Side-chain replacements in a minibinder for ribonuclease P protein component 2

The surface covered by the binder spanned helices, strands and adjoining loops of ribonuclease P protein component 2 from a Candidatus Woesearchaeota archaeon. The binder, a helical protein of 93 residues, met it with its first and third helices. All structures and binding changes were predicted by computer rather than measured experimentally.

Target sequence: MQKKTKIKVLTPTLREKKRYLVYSVDYFGNKASESLKLKNTMNKGLLDFLGTFGYASAGVMFIKGSGKKGILRVDRKHVDHVRTSLMTVKKIDSKDITIRCLGLSGSVNKANQIYESI

Starting binder sequence: MSLEEISLDDSDPSSVFDKLFQLYDIASELVLSSSSSSSSSSSSSKKKKREELKYLREKFVEFLRKNESKYDEFDSRLFSRFLDRIEELIRKI

A model of the two together, with the target as the first chain:
């Protein structure tokens, strides 16, 4: 017979389309910038590199973060594009930085584990 | 992560991006160590690694040129800009 509980109507492709990218920022010993400044700098870099349409297509969402690390949610098809765009970001507040991807997962729980470990 | 483990035998875009990420990570680490004391490593060792990175970058440029027809315009521009960023890092070593 029918199951009493409706299975949530999530297509497999919708559930599998997102990836969580864990990034860190190296300031080379300088003081880290505030979370909002880093987010704005990263957004500018994404827009500059991907363009308006590319950025919108990538489905970027900032899940959480500080000035030193964070988690982005990204469309699976654009993970490499977003990752590359972030790595071209080279300055914040006139300070040299490098951004590195330390983890990539389809699970927000796994991404949180990686985030907390760094 | 070792420069010897970076090979250019797979033209799939995802594989190319992965290799470029590895090259970027190595270059970034060398820039970081160059900004600190060189007491634990000699300048000839860093010079050797810098030349290896330059060589690998040139190999990537050649590989991408040879396989240019396999990539759309968007990926080609991303590869080019990423290689430019790697070159900038190498020059700081």
């Amino acid at each position: 017979m029918q199951k009493k509980t409706k299975i949530k109507v999530l297509t497999p492709t919708l559930r599998e389309k997102k990836r969580y990218l864990v990034y860190s920022v190296d300031y080379f010993g300088n003081k880290a910038s505030e979370s909002l400044k880093l987010k704005n700098t990263m957004n500018k870099g994404l827009l500059d590199f991907l363009g308006t349409f590319g950025y919108a297509s990538a489905g970027v969402m900032f899940i959480k973060g500080s000035g030193k690390k964070g988690i982005l949610r990204v469309d699976r098809k654009h993970v490499d594009h977003v990752r590359t765009s972030l790595m071209t970001v080279k300055k914040i507040d006139s300070k040299d930085i490098t951004i590195r991807c330390l983890g990539l997962s389809g699970s927000v729980n796994k991404a949180n584990q990686i985030y907390e470990s760094i | 992560m070792s420069l010897e483990e970076i090979s250019l035998d797979d033209s799939d875009p995802s594989s190319v991006f992965d290799k470029l990420f590895q090259l970027y990570d190595i270059a970034s680490e060398l820039v970081l160590s160059s900004s600190s004391s060189s007491s634990s490593s000699s300048s000839s060792s860093k010079k050797k690694k810098r030349e290896e990175l330059k060589y690998l970058r040139e190999k990537f440029v050649e590989f991408l040129r040879k396989n240019e027809s396999k990539y759309d315009e968007f990926d080609s521009r991303l590869f080019s800009r990423f290689l430019d960023r790697i070159e900038e890092l190498i020059r700081k070593i």

The first helix reached from the target's helical residues D80 and M87 to strand residues I99 and R100. The third ran from target F49 and H81 to loop residues K90 and D96. Each trial altered binder positions in the parent, meaning the best design up to that point.

Trial 1 replaced F with T at position 74 and R with I at position 81. In the third helix, F74 had rested against target L50 and H81, and R81 against target F49. Computed binding went down, and the parent was kept. No reliable arrangement of the complex emerged, leaving the cause unclear.

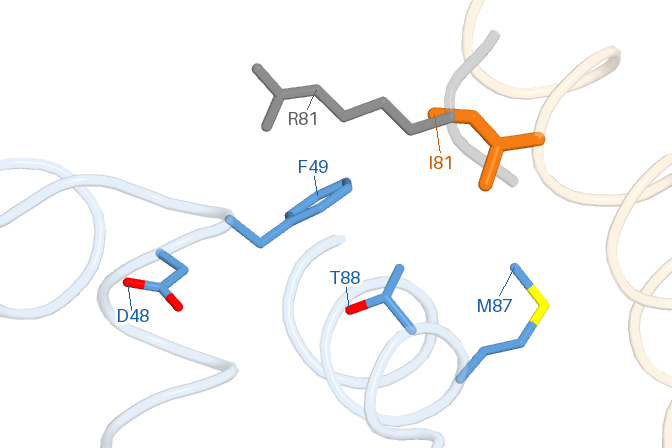
R to I at position 81 near target D48, F49, M87 and T88, with the old side chain gray, the new one orange and the target residues blue. Only one of the repeated predictions is pictured each time, with dashes for its possible hydrogen bonds; the text follows the consensus of the predictions, so the two can differ.

Trial 2 combined E to I at position 29 with R to Y at position 81. Binder E29 had formed a salt bridge with target R100, while R81 lay against target F49. The pair was computed to be strongly unfavorable. The binder could not be placed with confidence, and neither replacement could be blamed alone.

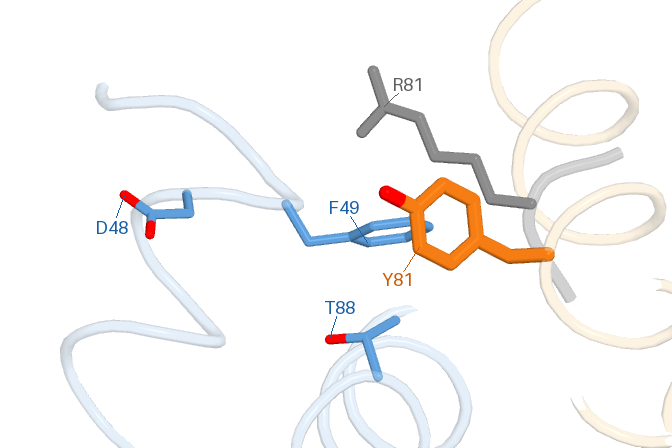
R to Y at position 81, beside target D48, F49 and T88.

Trial 3 changed F to W at position 21 and Y to V at position 24, both in the first helix. F21 had touched target D80, R83, T84 and M87; Y24 had touched target M87 and hydrogen-bonded to the backbone of target I99. Computed binding went down sharply, and the binder's placement became uncertain. Tryptophan may have been too bulky, and valine lacks tyrosine's hydrogen-bonding hydroxyl.

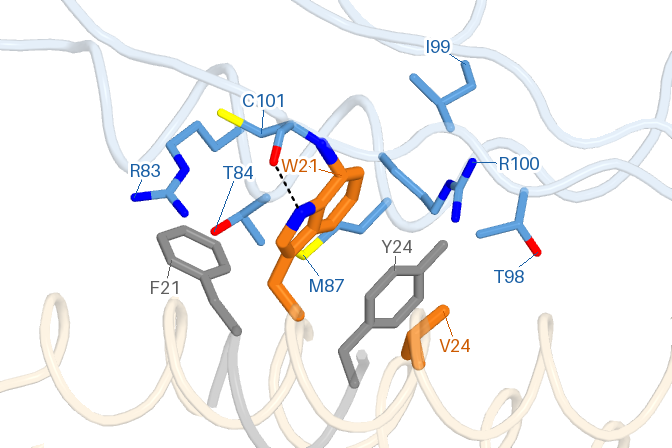
F to W at position 21 and Y to V at position 24, with target R83, T84, M87 and T98 through C101.

Trial 4 introduced F to Y at position 17 and K to R at position 92. Binder F17 had contacted target D80 and H81, and K92 had paired with target D96. Computed binding went up, and this design became the parent. Y17 kept the same neighbors, while R92 retained the salt bridge and also packed against target D96. Arginine's broad charged group or tyrosine's hydroxyl may have suited these polar surroundings better.

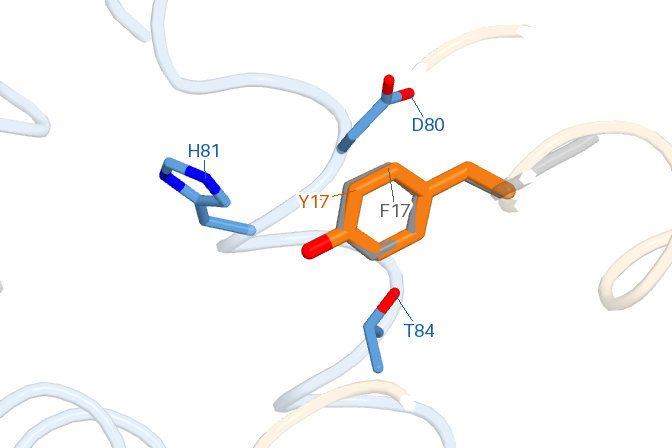
F to Y at position 17, with target D80, H81 and T84.

Trial 5 changed V to M at position 31 and R to M at position 81, where the old residues had touched target F28 and F49, respectively. The result was computed to be unfavorable. Each methionine kept its aromatic partner, but binder F21 lost contact with target T84. These contacts offered no clear explanation.

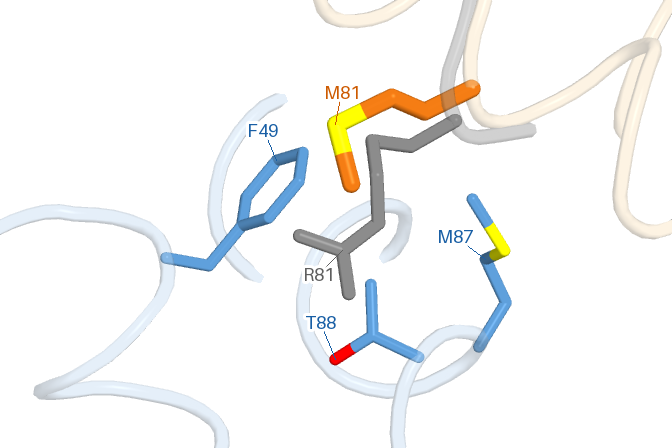
R to M at position 81, near target F49, M87 and T88.

Trial 6 joined E to I at position 29 with R to W at position 77. Binder E29 had paired with target R100, and R77 had hydrogen-bonded to the backbone of target F49. Computed binding went down. I29 only grazed target R100, and W77 lay against target F49 without the hydrogen bond. Nonpolar contact apparently did not compensate for the polar interactions removed.

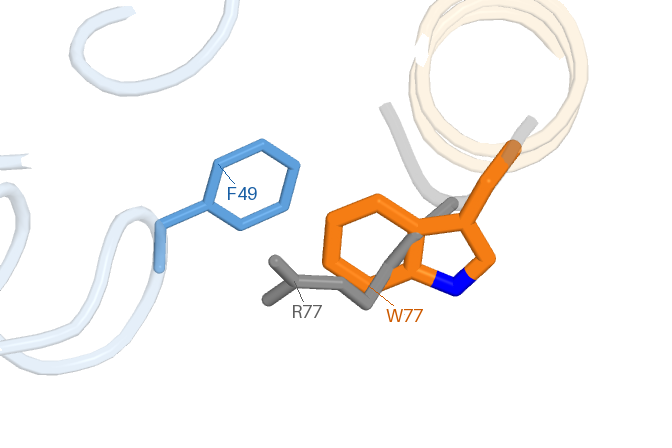
R to W at position 77, beside target F49.

Trial 7 made the replacements F to E at position 21 and R to F at position 81. Binder F21 had covered target D80, R83, T84 and M87, and R81 had met target F49. Computed binding went down steeply, with no dependable structure for the complex. A carboxylate near the target's acidic D80 and nonpolar M87 was one plausible cause.

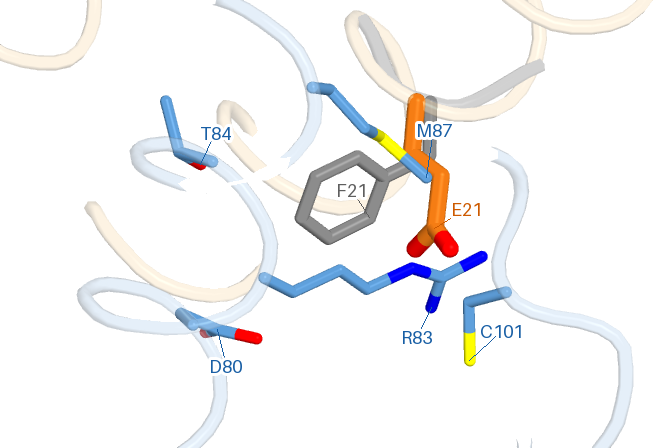
F to E at position 21, superimposed on the parent's pose, with target D80, R83, T84, M87 and C101.

Trial 8 changed D to H at position 75 and R to L at position 85. Binder D75 had hydrogen-bonded to target H81. Binder R85 had lain along target T88 and K90, hydrogen-bonding to the target backbone at M87 and I97. The combination was computed to be highly unfavorable, and its binding geometry was unresolved. Leucine's side chain cannot donate hydrogen bonds to backbone carbonyls, which may have mattered, although the histidine could also have contributed.

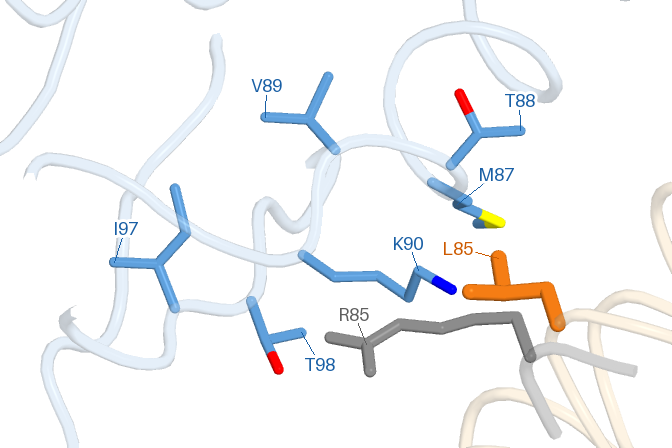
R to L at position 85, with target M87 through K90, I97 and T98.

Trial 9 paired Y to P at position 17 with V to I at position 31. Binder Y17 had touched target D80 and H81, and V31 target F28. Computed binding went down by a wide margin. P17 reached only target D80, while I31 stayed on target F28, which lost binder L32 and gained binder R92 as a neighbor. Proline removed the aromatic ring and may have disturbed the first helix.

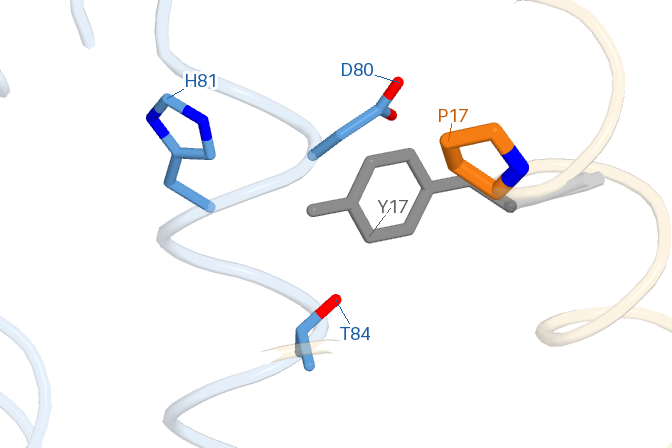
Y to P at position 17, near target D80, H81 and T84.

Trial 10 changed R to H at position 57 and F to L at position 82. R57, in the second helix, had made no consistent contact with the target, whereas F82 had rested on target T84 and M87. The pair was computed to be favorable, and both were carried forward. H57 likewise had no steady partner, and L82 kept the old ones. Leucine may have fitted this patch more easily while remaining hydrophobic, though its effect was not isolated.

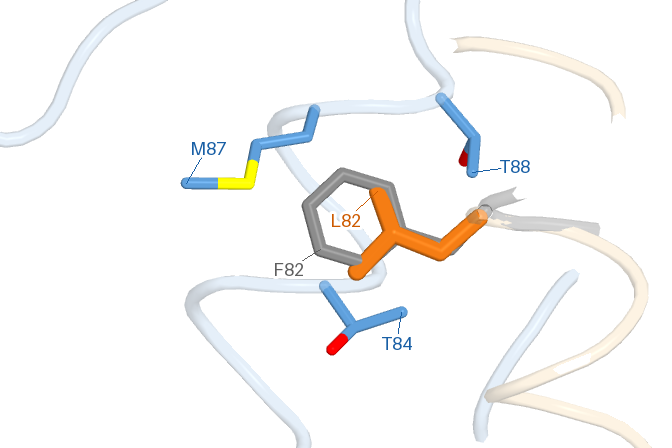
F to L at position 82, with target T84, M87 and T88.

Trial 11 introduced F to W at position 74 and R to E at position 85. Binder F74 had contacted target H81; R85 had bonded to the target backbone at M87 and I97 and touched target T88 and K90. Computed binding went down greatly, and no trustworthy placement was found. Glutamate was probably a poor partner for carbonyl oxygens, and the larger ring may have added crowding.

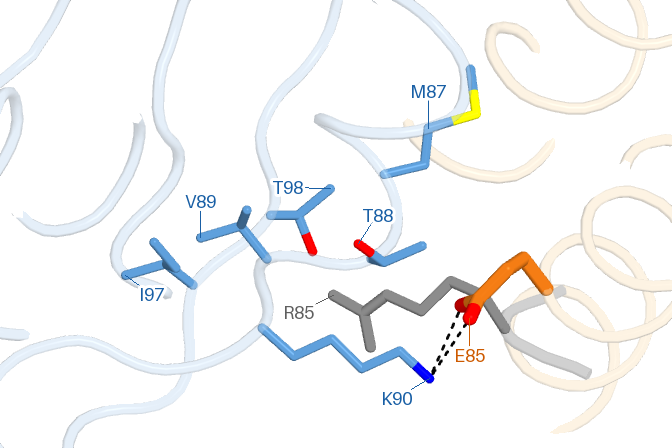
R to E at position 85, near target M87 through K90, I97 and T98.

Trial 12 changed R to Y at position 85 and E to Q at position 88. Binder R85 had held those same contacts, and E88 had formed a salt bridge with target K90. The variant was computed to be very unfavorable, and its contacts could not be assigned. A third large loss involving R85 suggested that its hydrogen bonding mattered, though another replacement accompanied it each time.

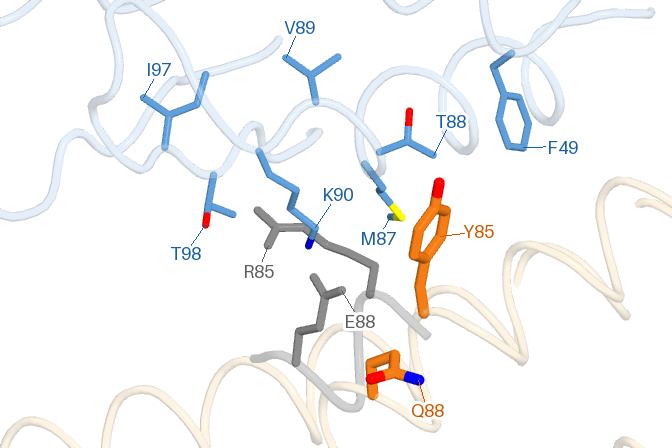
R to Y at position 85 and E to Q at position 88, with target F49, M87 through K90, I97 and T98.

Trial 13 combined Y to I at position 24 with L to I at position 32. Binder Y24 had engaged target M87 and the backbone of target I99, and L32 had touched target D26 and F28. Computed binding went down. Both isoleucines preserved the packing, but the backbone hydrogen bond disappeared. Binder S28 gained a hydrogen bond to target T98, while binder Y17 and L82 lost target H81 and M87, respectively. Tyrosine may therefore have helped seat the binder against the strand.

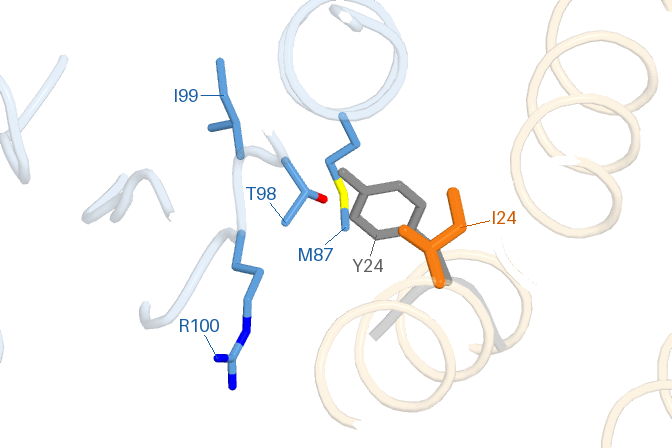
Y to I at position 24, beside target M87, T98, I99 and R100.

Trial 14 changed F to G at position 21 and R to A at position 81. Binder F21 had lain over target D80, R83, T84 and M87, and R81 over target F49. Computed binding went up, making this the parent. G21 scarcely reached target M87, and A81 still touched target F49. Binder Y17 gained contact with target T84, R85 added a hydrogen bond to the backbone of target V89, and E88 packed against target K90. Binder D18 no longer sat near the similarly charged target D80, and S28 left target R100. Smaller side chains may have let the helices settle more favorably, consistent with the earlier losses involving larger residues at both positions.

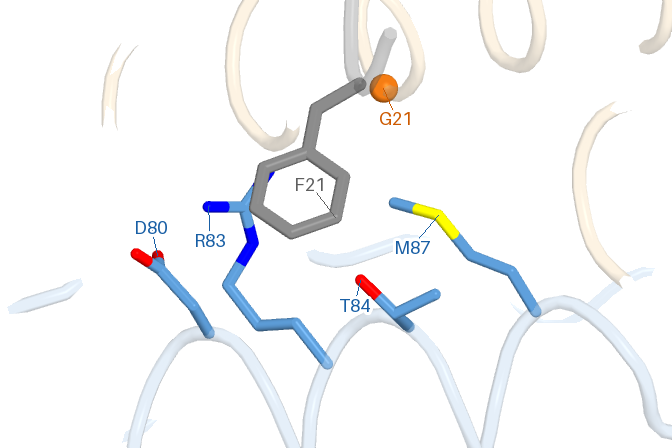
F to G at position 21, with target D80, R83, T84 and M87.

Trial 15 made the replacements S to A at position 28 and L to V at position 32. Binder S28 had touched target T98, and L32 target D26 and F28. Computed binding was essentially unchanged, so the parent stayed. Both new residues kept the same partners, suggesting some tolerance for smaller side chains here.

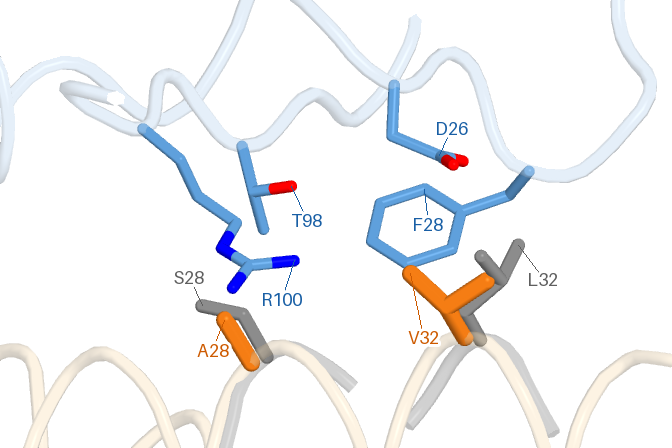
L to V at position 32 and S to A at position 28, with target D26, F28, T98 and R100.

Trial 16 coupled S to A at position 28 with E to Q at position 29. Binder S28 had contacted target T98, and E29 had paired with target R100. Computed binding held about level, and neither was adopted. A28 touched target T98 and R100, and Q29 lay against the latter. The salt bridge thus seemed dispensable, at least with this packing in its place.

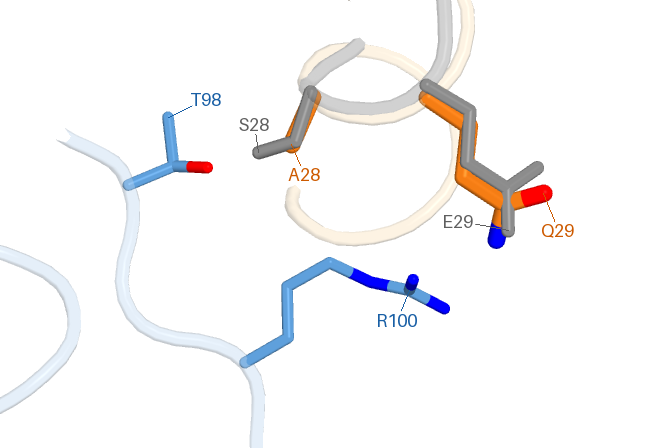
S to A at position 28 and E to Q at position 29, beside target T98 and R100.

Trial 17 changed Y to L at position 17 and E to K at position 88. Binder Y17 had touched target D80, H81 and T84, and E88 had made its salt bridge with target K90. Computed binding went down markedly, without a reliable bound structure. Repulsion between the lysines, loss of the aromatic ring, or both could have been responsible.

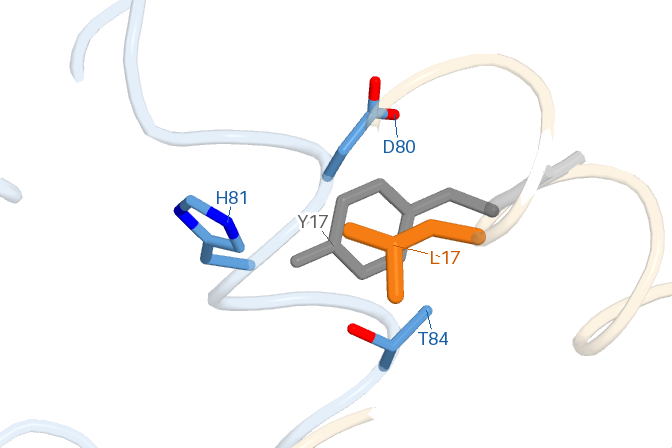
Y to L at position 17, with target D80, H81 and T84.

The best design was that of trial 14, with a confidently predicted interface and computed binding far above the start. It carried Y17 and R92 from trial 4, H57 and L82 from trial 10, and its own G21 and A81.

Final binder sequence: MSLEEISLDDSDPSSVYDKLGQLYDIASELVLSSSSSSSSSSSSSKKKKREELKYLHEKFVEFLRKNESKYDEFDSRLFSALLDRIEELIRRI

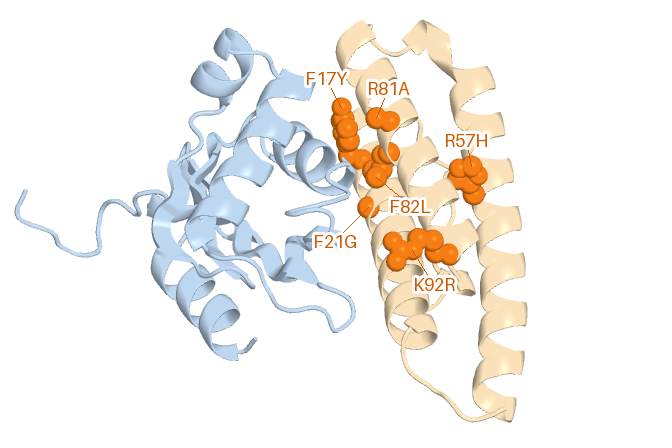
The final complex, with the target pale blue, the binder pale orange and side chains that differ from the start as orange spheres.

As far as paired replacements could show, the predictions favored binder side chains that hydrogen-bond to the target's backbone: Y24 to I99, R77 to F49, and especially R85 to M87, V89 and I97. They also favored complementary charges at the loops, with E88 facing target K90 and R92 facing target D96. Around target H81, the preferred binder kept aromatic Y17 and F74, nonpolar L78 and hydrogen-bonding D75. Modest size was favored nearby, with glycine at binder position 21, alanine at 81 and leucine at 82, while positions 28, 29 and 32 tolerated conservative changes. The predictions argued against combinations placing tryptophan or glutamate at 21, large hydrophobic residues at 81, proline or leucine at 17, isoleucine at 29 or lysine at 88, and against giving up the hydrogen bonds to the target's backbone.